Q: The target is the plasmid stabilization system protein ParE from Propionibacteriaceae, and the binder is a nanobody, numbered sequentially along its chain.

Target sequence: MSRPLHYSPEALAQLDELEIYLVERAGPRIADAYLDRLLAYCDRLAEDPIVGHHRDDLLPGLMTRVFEKSRVVCFLQTSSGVHVIAIYGSGQDWEHHLRDSAP

Starting nanobody: QVQLVESGGGLVQAGGSLTLSCVASGRTDSIKVMGWFRQAPGKEREFVAAIWWASGDTNYADSVKGRFTISRDDAKNTVYLQMNSLKPEETAVYYCAASSSRYINFLEESFDYWGQGTQVTVSS

How does the starting design sit?

A: No binder here has been made or assayed, so all structures and binding effects are predictions. The nanobody lies mainly along the target helix spanning Asp32 to Arg44. Its Lys32 in CDR1 pairs with target Asp32. From CDR2, Trp52, Ala54, Ser55 and Asp57 line the helix. In CDR3, Arg102 pairs with target Asp32 and Asp36, Tyr103 meets target Leu15 and Leu39, and Phe106 rests against target Asp43.

Q: What does the nanobody substitution Arg102Leu do?

A: It is predicted to diminish binding sharply. Arginine forms salt bridges with target Asp32 and Asp36 while lying against Leu35 and Leu39. Leucine could suit those leucines but offers the aspartates no charge, and the mutant has no reliable placement.

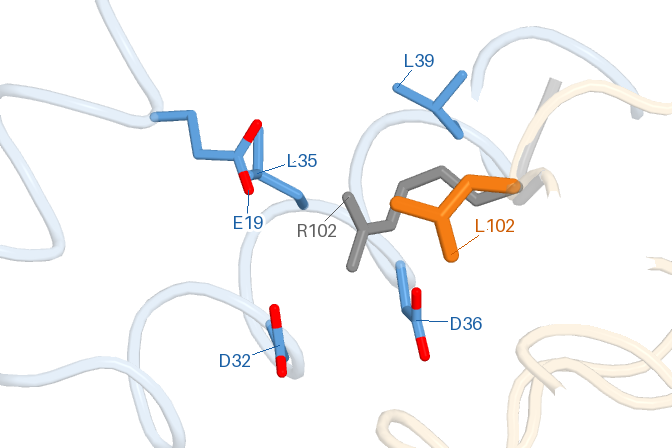
Arg102Leu overlaid on the earlier pose, with the old side chain gray, the new one orange, and target residues including Asp32 and Asp36 blue. The close-ups each come from a single predicted structure, whose polar contacts are dashed; a bond that most other predictions lack is treated as absent in the text.

Q: And Ala54Ser, in CDR2?

A: The predicted effect is about neutral. Like alanine, serine touches target Asp32 and hydrogen-bonds to Asp36 through its backbone. The hydroxyl appears to add nothing, and the starting design stays.

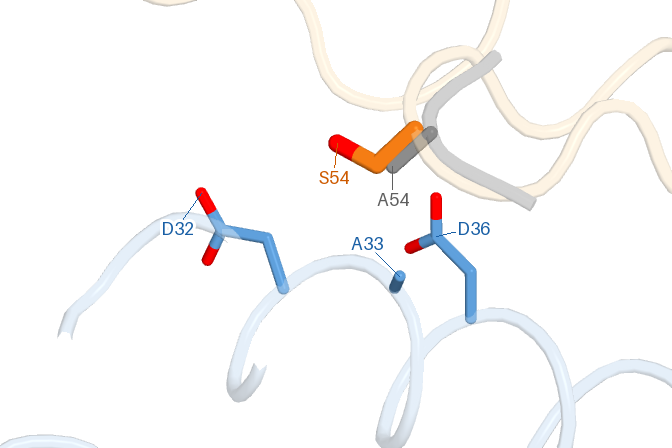
Ala54Ser beside target Asp32, Ala33 and Asp36.

Q: What about Asp57Asn?

A: The predicted effect is strongly negative. Asp57 lies against target Arg37 and Ala40 and forms a salt bridge with Arg44. Asparagine has a similar shape without the charge, which may be why no dependable complex emerges.

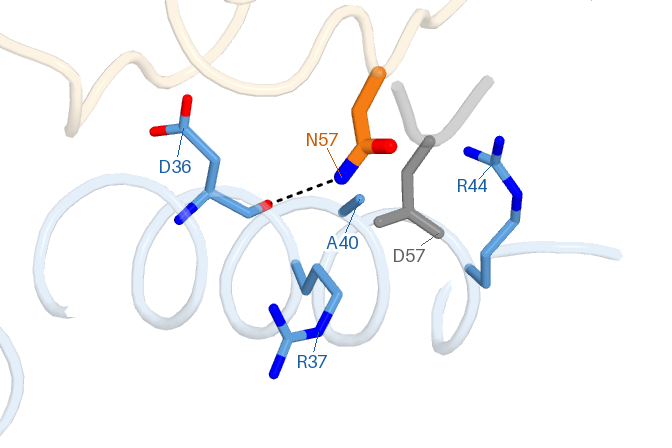
Asp57Asn with target Arg37, Ala40 and Arg44.

Q: How does Lys32Glu fare?

A: This substitution is predicted to diminish binding greatly. The nanobody's lysine pairs with target Asp32, whereas glutamate would probably repel it. The mutant's position on the target is uncertain.

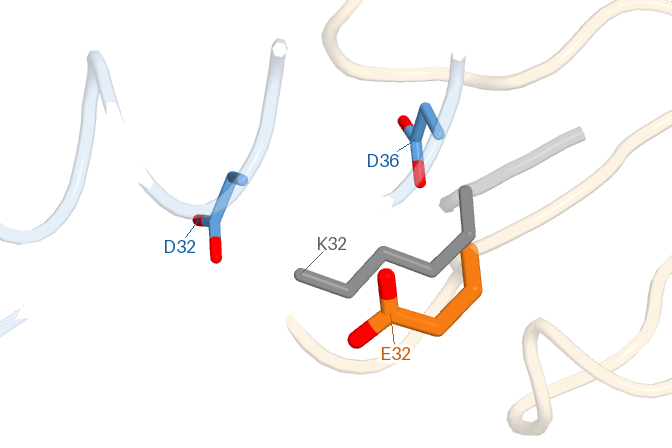
Lys32Glu near target Asp32 and Asp36.

Q: What happens with Arg102Tyr?

A: The predicted effect is large and negative, with no trustworthy binding arrangement. Tyrosine can donate a hydrogen bond, but that seems a poor replacement for arginine's salt bridges to target Asp32 and Asp36.

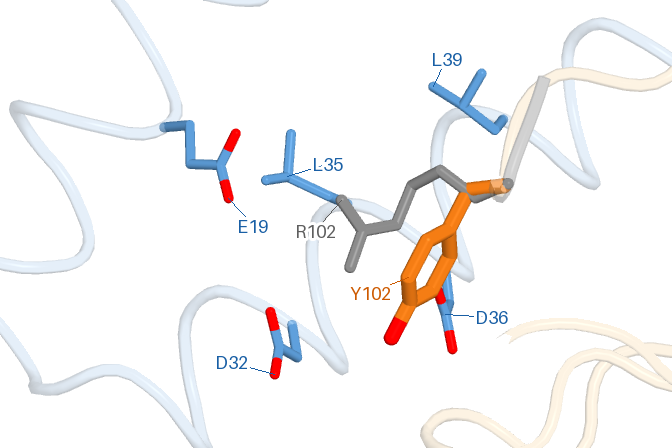
Arg102Tyr overlaid on the earlier pose, near target Asp32, Leu35 and Asp36.

Q: And Ala54Phe?

A: It is predicted to boost binding, and this mutant becomes the best design so far. Phenylalanine keeps alanine's contact with target Asp32 and its backbone hydrogen bond to Asp36, and now rests against Asp36 too. The ring plausibly helps by covering more of the helix.

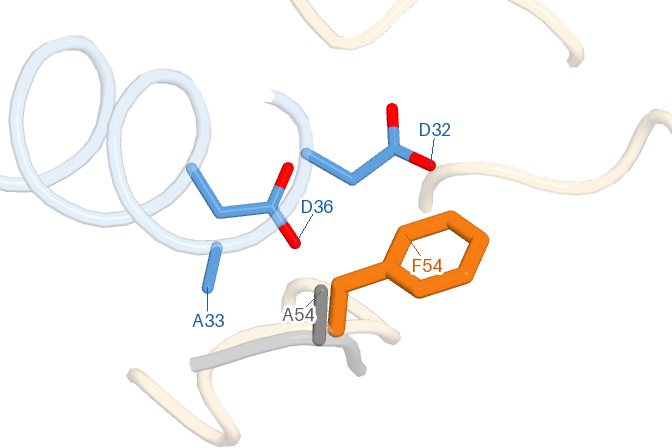
Ala54Phe beside target Asp32, Ala33 and Asp36.

Q: With Phe54 in place, what does Arg102Val do?

A: Its predicted effect is heavily negative, and the complex is poorly defined. Short, uncharged valine cannot reproduce arginine's pairing with target Asp32 and Asp36. Together with leucine and tyrosine, this suggests that nonpolar contact alone is insufficient here.

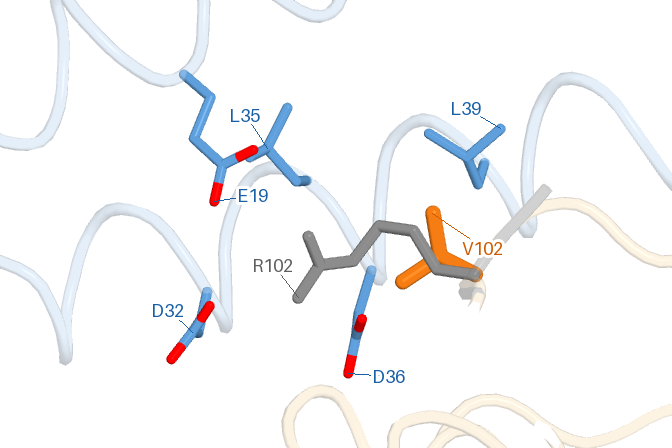
Arg102Val overlaid on the earlier pose, near target Asp32, Asp36 and Leu39.

Q: How about Lys32Thr?

A: Threonine is predicted to diminish binding substantially. The salt bridge to target Asp32 disappears, leaving only a glancing contact with Asp36. Since a neutral residue also costs so much, avoiding repulsion seems insufficient: lysine's charge and reach probably contribute.

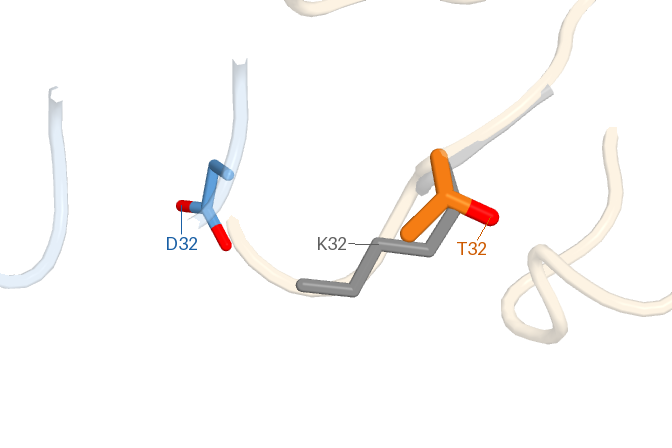
Lys32Thr near target Asp32.

Q: What comes of Phe54Asn?

A: The predicted effect is strongly negative. Phenylalanine covers target Asp32 and Asp36, while the asparagine mutant cannot be placed with confidence. Losing the ring may matter, but small, polar serine is tolerated in place of alanine, so size or polarity alone does not explain it.

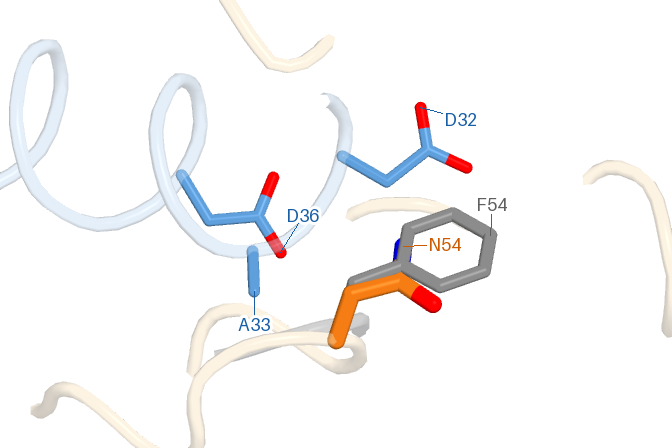
Phe54Asn with target Asp32, Ala33 and Asp36.

Q: What does Asp57Asn do now that the design carries Phe54?

A: Here too it is predicted to diminish binding sharply. Aspartate touches target Ala40 and pairs with Arg44, and the neutral amide again leaves the pose unresolved. The charge appears to matter in both backgrounds.

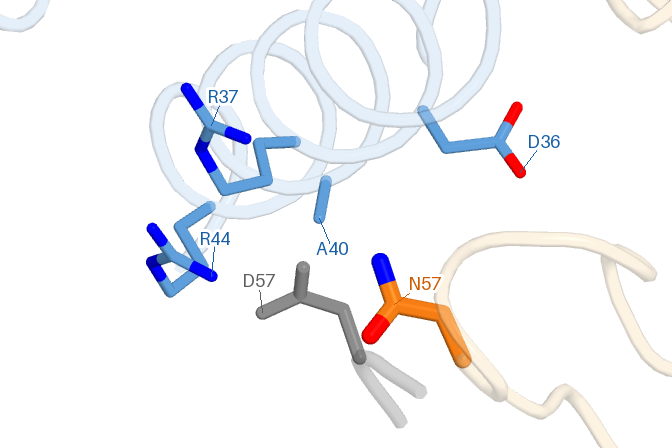
Asp57Asn in the Phe54 design, with target Ala40 and Arg44.

Q: And Tyr103Glu, in CDR3?

A: A large negative effect is predicted. Tyrosine now sits against target Leu12, Leu15 and Leu39. Burying a carboxylate among leucines is likely to be costly, and no convincing pose is found.

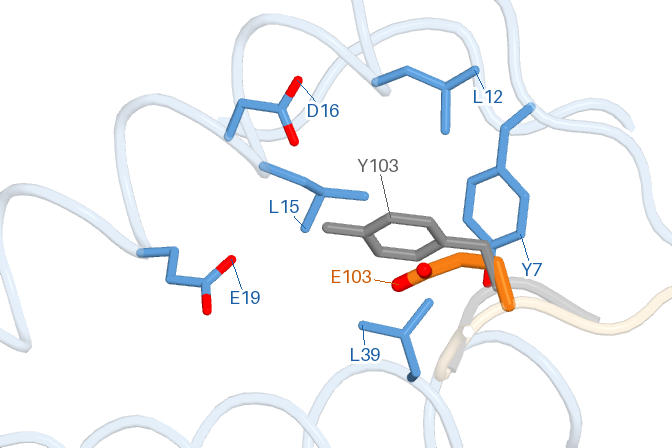
Tyr103Glu overlaid on the earlier pose, near target Leu12, Leu15 and Leu39.

Q: How does Trp52Lys fare?

A: It is predicted to diminish binding severely. Tryptophan spreads across target Asp36, Leu39, Ala40 and Asp43. Lysine's charge might suit the aspartates, but its slender chain may cover too little of this surface, and the mutant has no settled position.

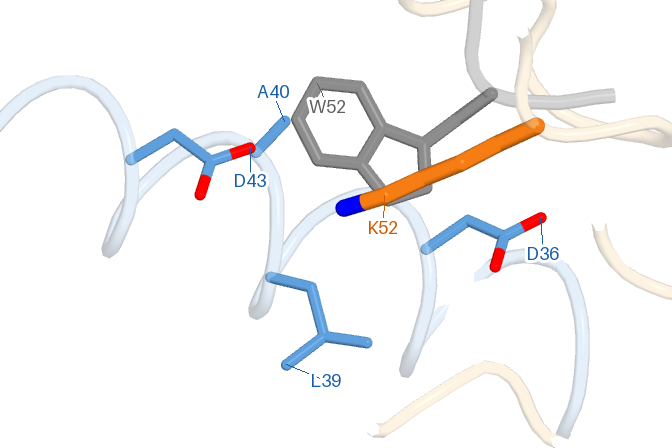
Trp52Lys with target Asp36, Leu39, Ala40 and Asp43.

Q: What about Ser55Ala?

A: The predicted effect is negative, though less drastic. Both residues touch target Asp36 and hydrogen-bond to it through the backbone. The hydroxyl may suit these polar surroundings, but the unchanged contacts do not explain the loss.

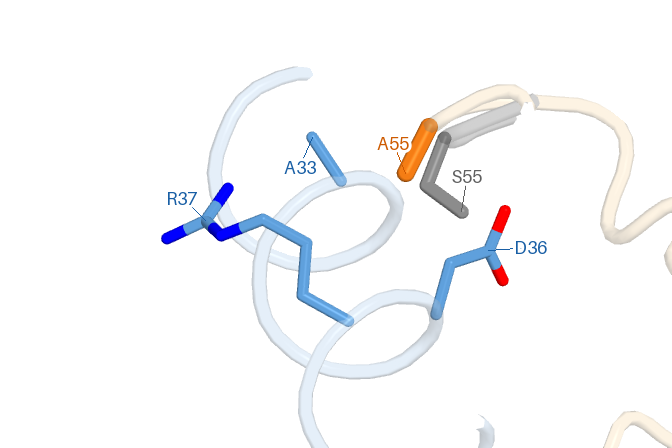
Ser55Ala beside target Ala33, Asp36 and Arg37.

Q: What happens with Trp52Arg?

A: The predicted effect is positive, making this the best design so far. Arginine retains tryptophan's contacts with target Asp36, Leu39 and Ala40, and turns the one with Asp43 into a salt bridge. Given the lysine result, charge alone seems inadequate. Arginine's longer reach and flat guanidinium group may let it both cover the helix and pair with the aspartate.

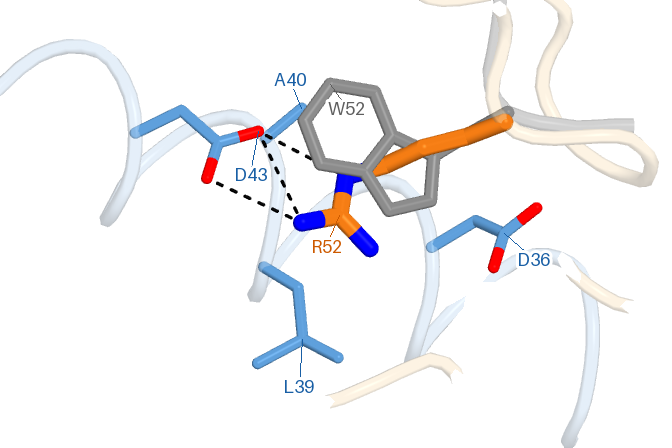
Trp52Arg with target Asp36, Leu39, Ala40 and Asp43.

Q: From there, what does Arg52Gln do?

A: Glutamine is predicted to diminish binding greatly, and the pose becomes unreliable. It cannot form arginine's salt bridge with target Asp43, and it lacks the broad surface that presumably lets tryptophan manage without one.

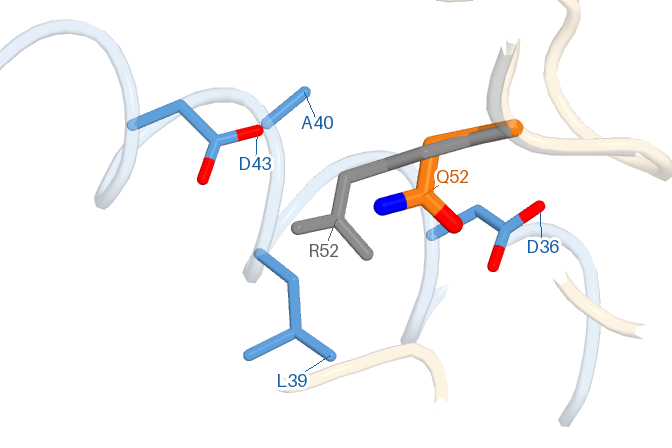
Arg52Gln overlaid on the earlier pose, near target Asp36, Leu39 and Asp43.

Q: And Tyr103Val?

A: Valine is predicted to boost binding, and it joins Arg52 and Phe54 in the best design so far. Tyrosine touches target Leu12, Leu15 and Leu39, whereas valine meets Tyr7 and Leu12. A compact nonpolar group may let the loop settle more comfortably while still suiting this hydrophobic patch.

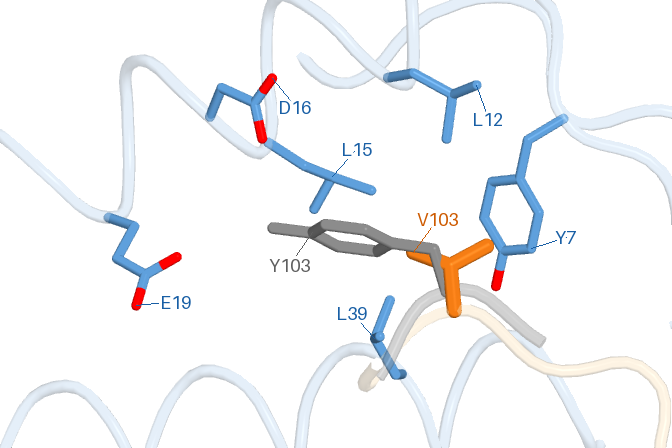
Tyr103Val with target Tyr7, Leu12, Leu15 and Leu39.

Q: What about Val103Trp?

A: The predicted effect is strongly negative. Tryptophan gives up target Tyr7 and lies against Leu12, Leu15 and Leu39, much as tyrosine does. Meanwhile, the nanobody's neighboring Arg102 loses a hydrogen bond to the backbone of target Asp32. The bulky ring may nudge the loop out of position.

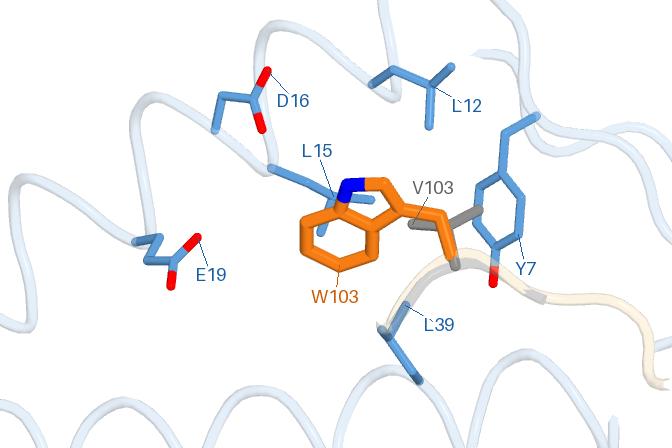
Val103Trp with target Tyr7, Leu12, Leu15 and Leu39.

Q: Which design is best overall?

A: The one carrying Trp52Arg, Ala54Phe and Tyr103Val. It is predicted to bind far better than the starting design, with a confidently modelled interface.

Final nanobody: QVQLVESGGGLVQAGGSLTLSCVASGRTDSIKVMGWFRQAPGKEREFVAAIRWFSGDTNYADSVKGRFTISRDDAKNTVYLQMNSLKPEETAVYYCAASSSRVINFLEESFDYWGQGTQVTVSS

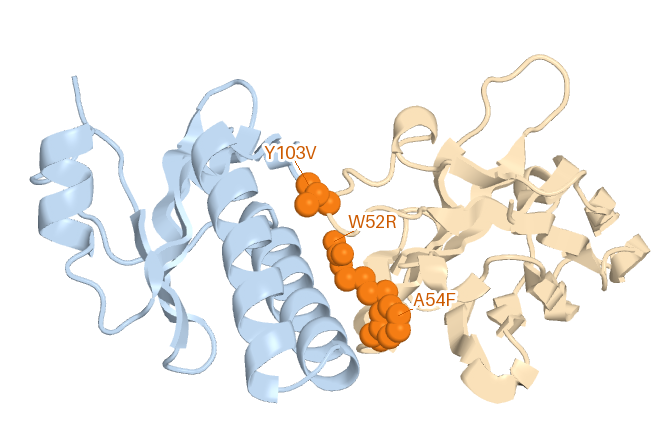
The final complex, with the target pale blue, the nanobody pale orange, and side chains that differ from the start as orange spheres.

Q: What does this target want from a binder?

A: The predictions favor long, positively charged side chains facing its acidic residues. The nanobody's Lys32 pairs with target Asp32, and Arg52 with Asp43 while covering Asp36, Leu39 and Ala40. Its Arg102 ends up bridging target Glu19, Asp32 and Asp36 while lying against Leu35 and Leu39.

Around these, they favor an aromatic ring at nanobody position 54, serine at 55, and compact, nonpolar valine at 103 against target Tyr7 and Leu12. Aspartate is preferred to asparagine at 57, although in the final model it only touches target Ala40 and no longer pairs with Arg44. Nanobody Phe106 stays against target Asp43, but no mutant probes it.

The predictions argue against removing the positive charge at nanobody positions 32 or 102, and against lysine or glutamine at 52, asparagine at 54, and glutamate or tryptophan at 103.